# Designing a nanobody against an Alteromonas AlpA family protein

Our target was an AlpA family phage regulatory protein from Alteromonas.

Target sequence: MTHIPHLKILRKSEVAETLGISLSGVREKTVHGLLPPFISLGPKKIGYLSHEIQAVISALSVGQGDEEIRKLISELVGKRKQYSEAITQSLFRPVGAEL

Starting nanobody, numbered sequentially like the target: QVQLVESGGGLVQAGGSLRLSCAASGYTDDIIIIGWFRQAPGKEREGVAAMLLIFNKLLYADSVKGRFTISRDKGKNTVYLQMDSLKPEDTATYYCAALTPGNVNLANAHWGQGTQVTVSS

Predicted starting complex, target first:
Amino acid sequence: MTHIPHLKILRKSEVAETLGISLSGVREKTVHGLLPPFISLGPKKIGYLSHEIQAVISALSVGQGDEEIRKLISELVGKRKQYSEAITQSLFRPVGAEL
Amino acid sequence: QVQLVESGGGLVQAGGSLRLSCAASGYTDDIIIIGWFRQAPGKEREGVAAMLLIFNKLLYADSVKGRFTISRDKGKNTVYLQMDSLKPEDTATYYCAALTPGNVNLANAHWGQGTQVTVSS
Repeated sequence: MTHIPHLKILRKSEVAETLGISLSGVREKTVHGLLPPFISLGPKKIGYLSHEIQAVISALSVGQGDEEIRKLISELVGKRKQYSEAITQSLFRPVGAEL
Repeated sequence: QVQLVESGGGLVQAGGSLRLSCAASGYTDDIIIIGWFRQAPGKEREGVAAMLLIFNKLLYADSVKGRFTISRDKGKNTVYLQMDSLKPEDTATYYCAALTPGNVNLANAHWGQGTQVTVSS
């Protein structure tokens, strides 16, 4: 049974505020694989998945270093496919078939 | 709030084509999923095609794969459904729906008022 996390989008400024770093710091960490890849929501519209940012914060809070964070991010990105498949089932499931 | 307006429905012969449009307005920056659903008389609403913006993925119901194409205007908040090789069983009211952040649940979706597509034999 695949559970879809509560999907919330954080803007770059919200990520910067949460981490206590500059906007350029968010960009730099993203490019270097120390924050999850942003997603494009449209022209000049990017965001971050809140549950992925929280996972990174949790790793930092227990003193994990850059390599551990890069591994975590690889795992988080890998889970995006599972969420996509679960969303397909949720959206395209015939209503009433459960009965 | 997000407002959705569908257009492009009509009467068409089997084998024909129609292109539906869904214009989104209001607080559209938060849309994470947008797509098309349909409901025929006496039937339950079903998913047709969706765009998972947060995962850059397109989804199609098996019954429409190869015939329908969902797309988005890059410069506008408009989503299209190109419907080719239409069949009488495609006759339905077609709805545009958008999900904003939260649980992925159609009960929380923003819905348009719908546009009628009628495919005659």

None of these binders was made or tested; the structures and binding effects are all predictions.

## Trial 1: Phe55 to Gln

We began in the binder's CDR2, changing Phe55 to Gln. The ring had rested on the target's helix at Arg80, Tyr83, Ser84 and Ile87. Were this mutation adopted, the predicted grip would be far weaker than that of the template, our best design so far. The variant could not be placed reliably, probably because a polar amide cannot replace a broad aromatic face.

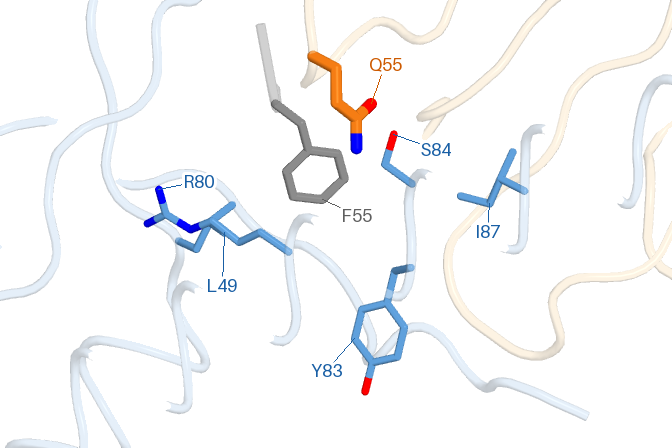
Phe55 to Gln near target Arg80, Tyr83, Ser84 and Ile87, with the old side chain gray, the new one orange and the target's residues blue. Throughout, dashed lines are the polar contacts of just the one model drawn; the text follows the consensus of the predictions, so the two can differ.

## Trial 2: Leu106 to Asp

In CDR3, Leu106, which touched the target's Leu91, became Asp. With Asp installed, the nanobody was modelled as an inferior binder. Its position became uncertain, and burying a charge against leucine was the likely cost.

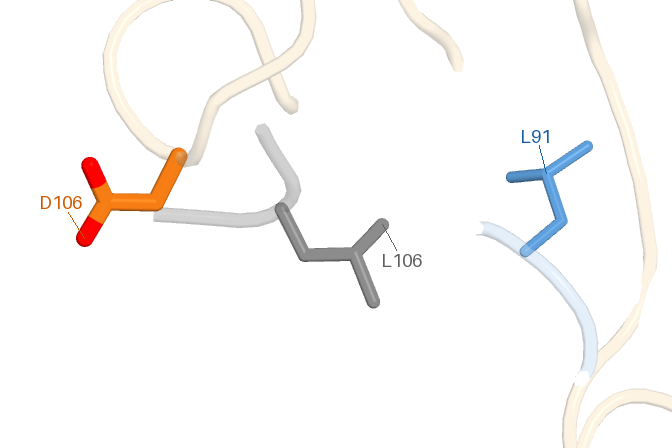
Leu106 to Asp beside target Leu91.

## Trial 3: Ala50 to Val

Back in CDR2, Ala50, lying against the target's Phe92, became Val. With Val in place, predicted binding was about the same, and the template stayed. Val kept the Phe92 contact, while gains and losses elsewhere may have cancelled.

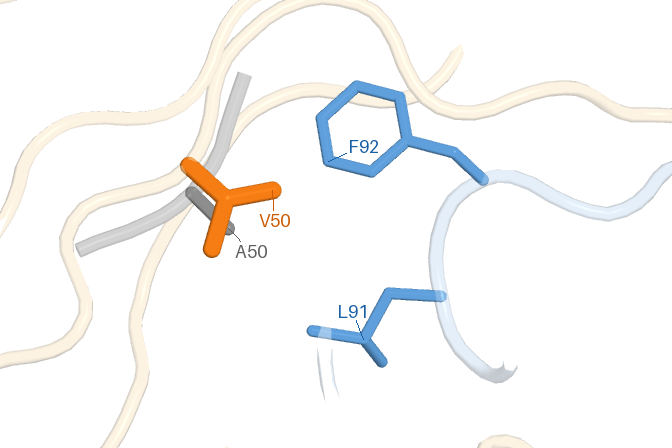
Ala50 to Val near target Leu91 and Phe92.

## Trial 4: Phe55 to His

Next, the binder's Phe55, on the target helix from Arg80 to Ile87, became His. This rendered the nanobody less potent at binding in the prediction, though the drop was smaller than with Gln. No dependable arrangement emerged. A smaller, more polar ring apparently replaced Phe only in part.

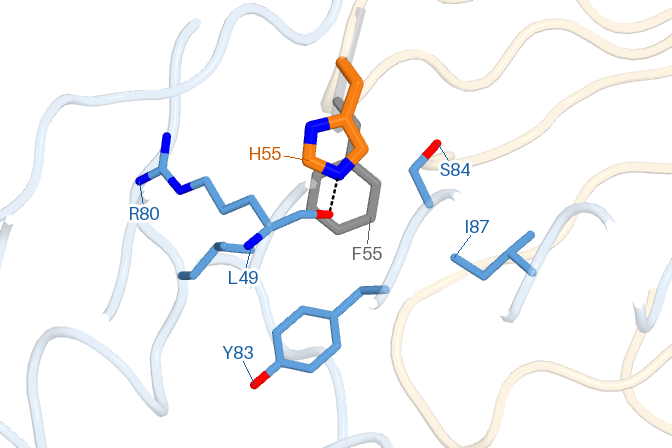
Phe55 to His near target Arg80, Tyr83, Ser84 and Ile87.

## Trial 5: Leu99 to Phe

Leu99 in CDR3, which only grazed the target's Leu91, became Phe. Were we to adopt it, the target would be expected to be held about equally tightly, so the template stood. Phe settled onto Leu91, but the binder's Leu106 left that residue and its Ile32 left the target's Ile9. It looked like a trade of hydrophobic contacts.

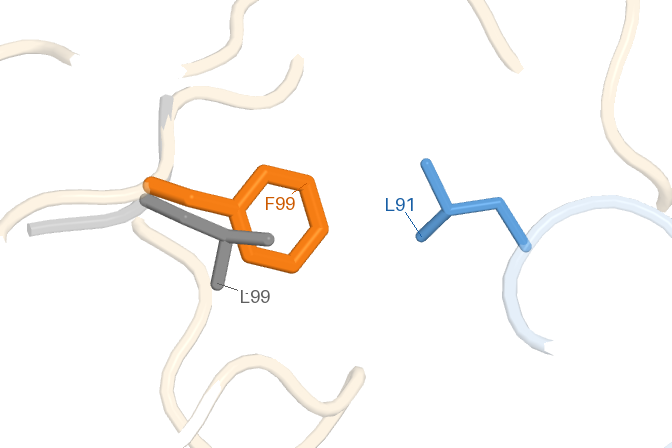
Leu99 to Phe beside target Leu91.

## Trial 6: Mutations at 30, 53, 101 and 103

Here we had Asp30 to Ser in CDR1, Leu53 to His in CDR2, and Pro101 to Leu and Asn103 to Pro in CDR3. On the target, Asp30 had brushed Arg11, Leu53 had skimmed Ser40 and Leu41, Pro101 had leaned on Lys8, and Asn103 had just reached His6. With these installed, the predicted binder was inferior. Its placement was unresolved, and we could not single out a cause.

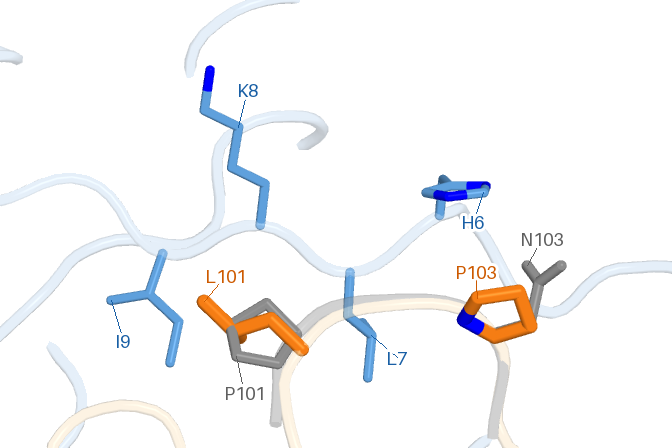
Pro101 to Leu and Asn103 to Pro near target His6, Leu7, Lys8 and Ile9.

## Trial 7: Gly102 to Asn

Gly102 in CDR3, hydrogen-bonded backbone to backbone with the target's Leu7, became Asn. With Asn in place, computed binding roughly matched the template, which we kept. Asn bonded to the target's His6 instead, and the binder's Pro101 picked up His6 and Leu7. The loop seemed to have found an equivalent hold.

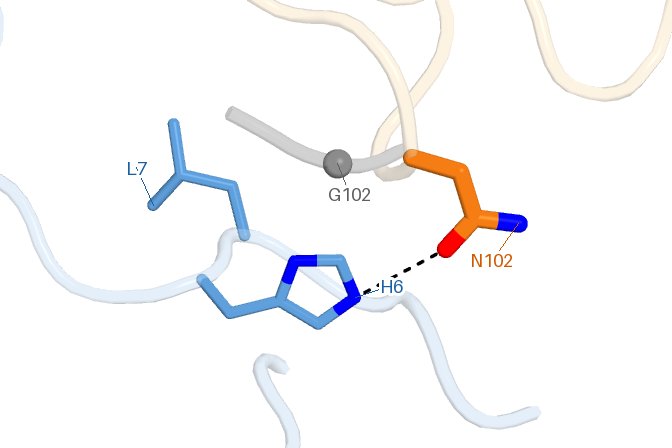
Gly102 to Asn near target His6 and Leu7.

## Trial 8: Mutations at 29, 54, 55 and 102

This binder combined Asp29 to Ser, Ile54 to Lys, Phe55 to Met and Gly102 to Gln. Asp29 had formed a salt bridge with the target's Lys45, Ile54 had touched Leu7 and Ile39, Phe55 had covered the helix, and Gly102 had bonded to Leu7. The set rendered predicted binding far weaker, with no trustworthy complex. Losing the ring and putting a charge among hydrophobic residues were both plausible causes, though neither was isolated.

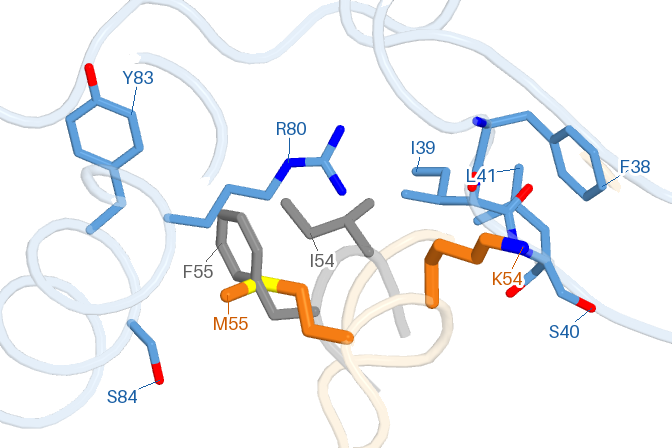
Phe55 to Met and Ile54 to Lys, laid onto the earlier design's pose, near target Ile39, Leu41, Arg80, Tyr83 and Ser84.

## Trial 9: Phe55 to Pro

The binder's Phe55, against the target's Arg80, Tyr83, Ser84 and Ile87, now became Pro. Were Pro adopted, the modelled hold would be far weaker. The docking was uncertain. Proline probably lacked the reach to cover the helix, and may also have distorted CDR2.

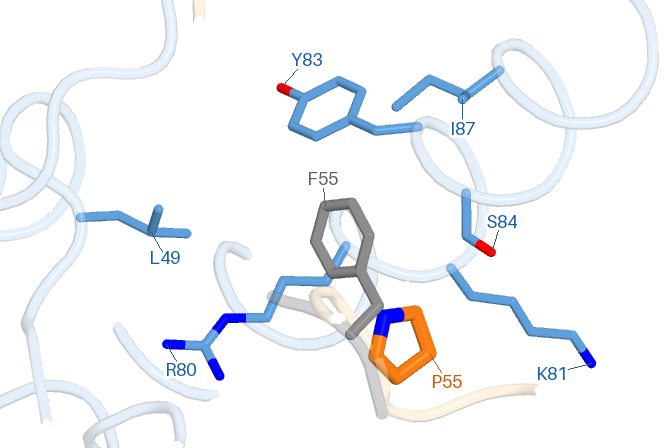
Phe55 to Pro near target Arg80, Tyr83, Ser84 and Ile87.

## Trial 10: Asp29 to Gln

In CDR1, Asp29, the salt-bridge partner of the target's Lys45, became Gln. With Gln installed, we had an equivalent binder by prediction, and left the template alone. Gln only brushed the target's Arg11 and Lys45. The bridge apparently contributed little, as is common for charge pairs exposed to water.

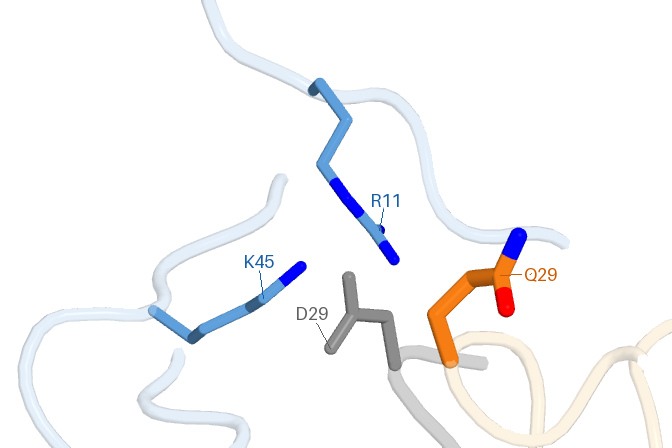
Asp29 to Gln near target Arg11 and Lys45.

## Trial 11: Mutations at 29, 59, 100 and 101

Now came Asp29 to Gly in CDR1, Leu59 to Pro in CDR2, and Thr100 to Asn and Pro101 to Asn in CDR3. Asp29 had paired with the target's Lys45, Leu59 had touched Thr88 and Phe92, and Pro101 had touched Lys8; Thr100 had no steady partner. With these in place, predicted binding was stronger, and this became the template.

Gly29 and Asn100 made no lasting contact, and Pro59 kept Leu's partners. Asn101 lay against the target's Lys8 and Ile9 and hydrogen-bonded to the Ile9 backbone. That bond may have helped, but the gain belonged to the whole set.

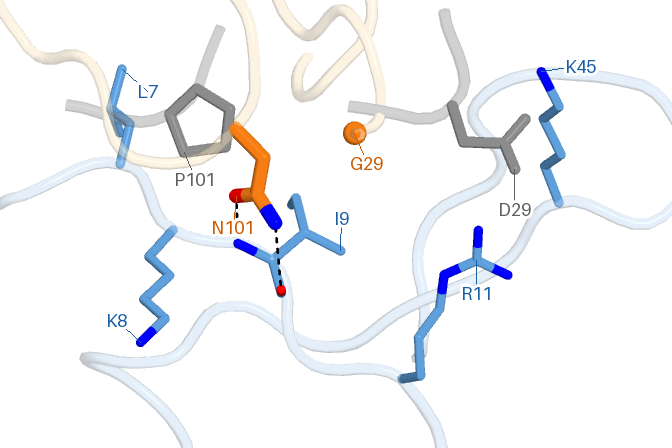
Pro101 to Asn and Asp29 to Gly near target Lys8, Ile9, Arg11 and Lys45.

## Trial 12: Leu58 to Thr

Leu58 in CDR2, which had no steady contact with the target, became Thr. This rendered the nanobody more potent in predicted binding, and we carried it forward. Thr made no steady contact either, so the contacts did not explain the gain. An effect on the shape of CDR2 was one possibility.

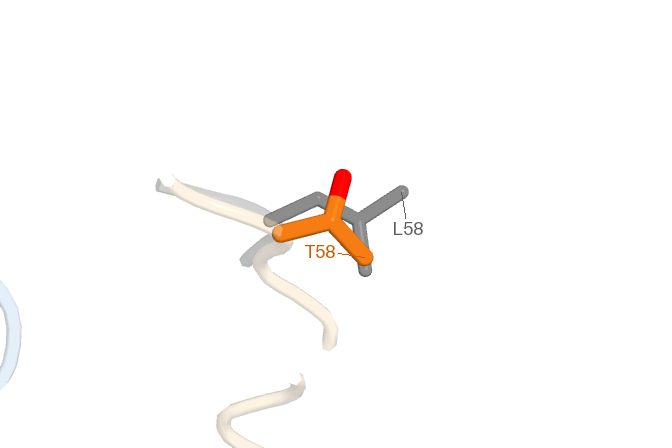
Leu58 to Thr, with no target residue close enough to be drawn.

## Trial 13: Ile54 to Met

Ile54 in CDR2, by now nestled against the target's Leu7, Ile9 and Ile39, became Met. Were Met adopted, the expected hold would be about equally tight, so we kept Ile. Met touched the target's Leu7, Ile39, Leu41 and Ile87 only lightly. New contacts from the binder's Ile32 to Ile9 and Glu44 to Val95 may have compensated.

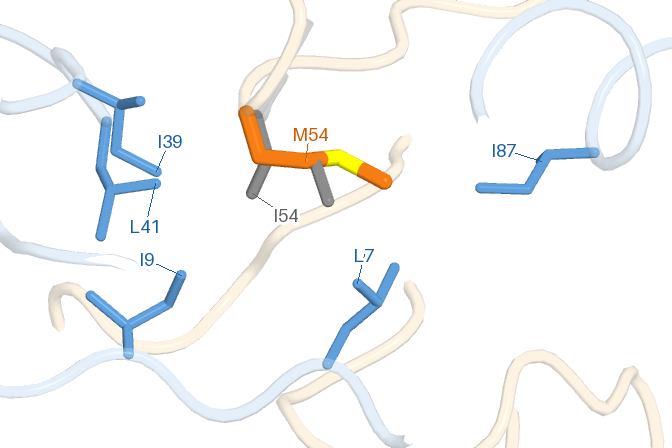
Ile54 to Met near target Leu7, Ile9, Ile39, Leu41 and Ile87.

## Trial 14: Mutations at 55, 59, 101 and 104

This binder carried Phe55 to Glu, Pro59 to Leu, Asn101 to Asp and Val104 to Met. On the target, Phe55 had covered the helix, Pro59 had met Thr88 and Phe92, Asn101 had held Lys8 and the Ile9 backbone, and Val104 had touched Leu7 and Ile87. With these installed, the modelled binder was far inferior. It found no convincing position. Earlier trials made the loss of Phe55 a suspect, but the others could have contributed.

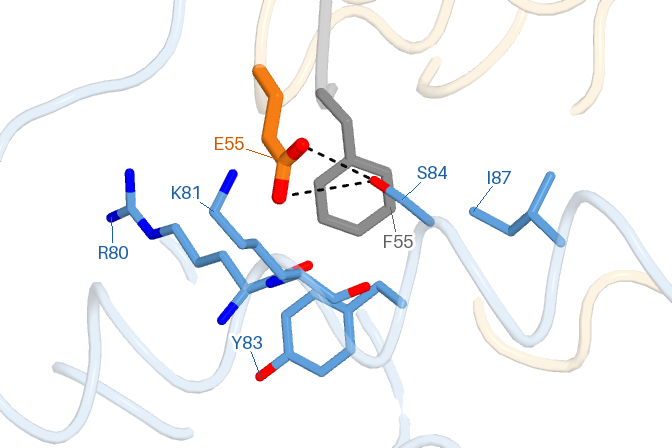
Phe55 to Glu near target Arg80, Tyr83, Ser84 and Ile87.

## Trial 15: Val104 to Gly

In CDR3, Val104, which pressed on the target's Leu7 and Ile87, became Gly. With Gly in place, predicted binding was far stronger, giving us a new template.

Gly scarcely touched the target's Ile87 and Leu91. However, the binder's Ile33 gained a contact with Ile87 and its Asp30 with Ile9, while Asn101 switched its hydrogen bond from the Ile9 backbone to His6. Removing the side chain probably let the surrounding loops seat better.

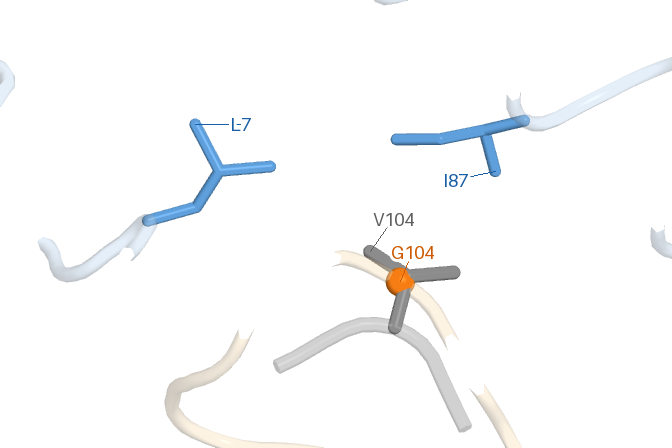
Val104 to Gly near target Leu7 and Ile87.

## Trial 16: Asp30 to Asn

Asp30 in CDR1, which touched the target's Ile9 and formed a salt bridge with Arg11, became Asn. This rendered the binder neither more nor less potent in the prediction, and Asp stayed. Asn kept Ile9 but lost the bridge, suggesting that this charge also mattered little.

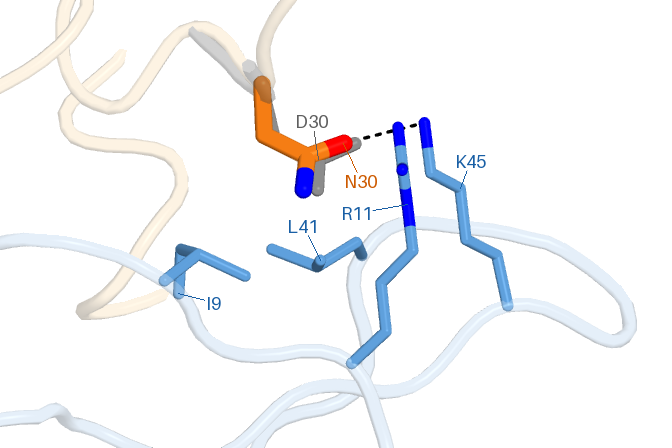
Asp30 to Asn near target Ile9 and Arg11.

## Trial 17: Gly104 to Phe

The binder's Gly104, in faint contact with the target's Ile87 and Leu91, became Phe. Were Phe adopted, the target would be held far more weakly, by prediction. The ring did reach the target's Ile4, Ile87, Ser90 and Leu91, but the binder's Asn101 lost His6 and its Lys74 lost Pro43. Bulk here seemed to compromise the wider fit, consistent with Gly outperforming Val.

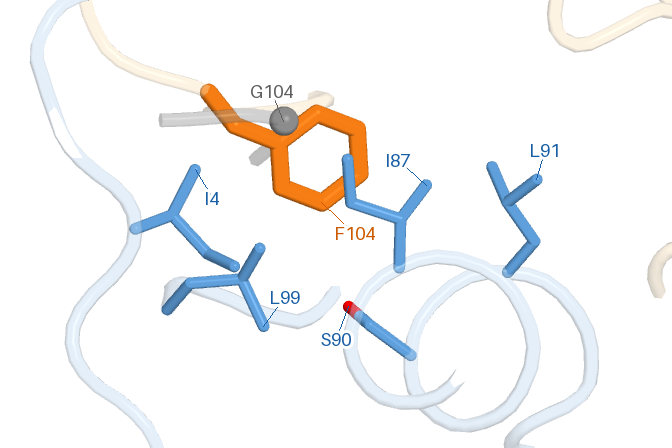
Gly104 to Phe near target Ile4, Ile87, Ser90 and Leu91.

## Trial 18: Phe55 to Trp

The binder's Phe55, now touching the target's Leu7 as well as the helix, became Trp. With Trp installed, the computed binder was equivalent, and we retained Phe. Trp covered Leu7, Tyr83, Ser84 and Ile87 and hydrogen-bonded to the Arg80 backbone. A large aromatic face appeared to be what this site needed.

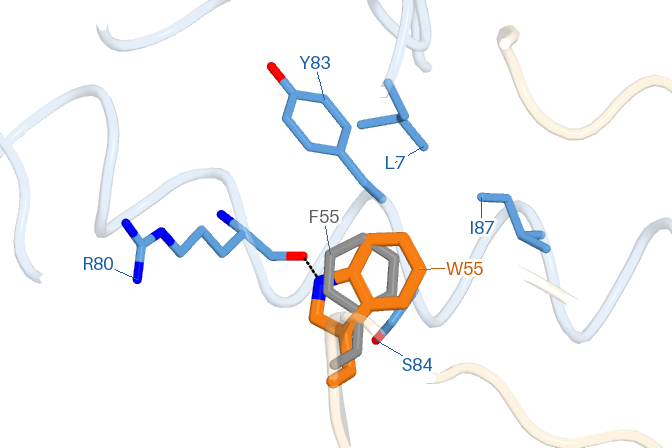
Phe55 to Trp near target Leu7, Arg80, Tyr83, Ser84 and Ile87.

## Trial 19: Gly102 to Val

Gly102 in CDR3, with its backbone bond to the target's Leu7, became Val. With Val in place, predicted binding was about the same, and the template stood. Val preserved the bond and added side-chain contact with Leu7. As with Asn, there seemed to be room here, but little to gain from filling it.

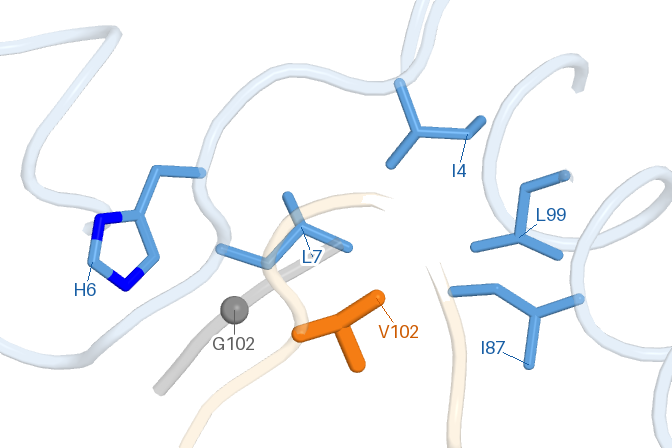
Gly102 to Val near target His6 and Leu7.

## The final design and what the target wants

The best design came from trial 15: QVQLVESGGGLVQAGGSLRLSCAASGYTGDIIIIGWFRQAPGKEREGVAAMLLIFNKTPYADSVKGRFTISRDKGKNTVYLQMDSLKPEDTATYYCAALNNGNGNLANAHWGQGTQVTVSS

It carried Asp29 to Gly, Leu58 to Thr, Leu59 to Pro, Thr100 to Asn, Pro101 to Asn and Val104 to Gly. Its interface was modelled with confidence, and its predicted binding was far stronger than at the start.

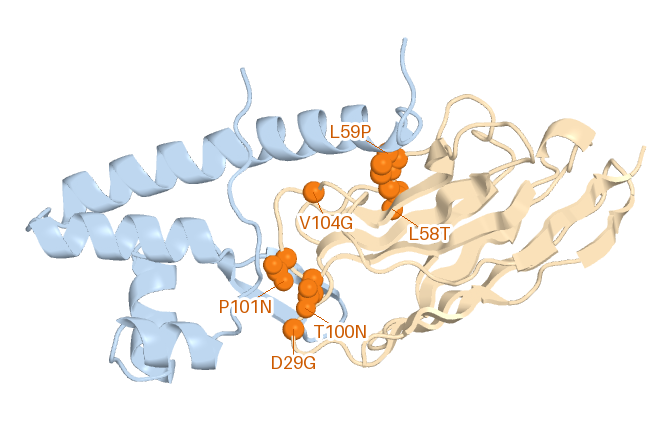
The whole final complex, with the target pale blue, the binder pale orange and the side chains that differ from the start as orange spheres.

So what did the predictions favor? First, hydrophobic cover for the target's helix. That meant a large aromatic, Phe or Trp, at binder position 55, with Ile33 and Leu52 on the target's Ile87, Pro59 and Ala61 on Phe92, and Phe37 and Leu106 on Leu91. Beside the helix, the binder's Ile54 covered Leu7, Ile9, Ile39 and Leu49, and Met served about as well.

Second, they favored Gly at binder position 104, in a CDR3 that followed the target's N-terminal loop, with Asn101 bonding to His6 and the backbone of Gly102 to Leu7. Away from the contacts, they preferred Thr to Leu at 58. The salt bridges from binder positions 29 and 30 each appeared dispensable.

The changes to avoid, by these predictions, were smaller or more polar residues at binder position 55, a negative charge at 106, and bulk at 104, even when that bulk added contacts.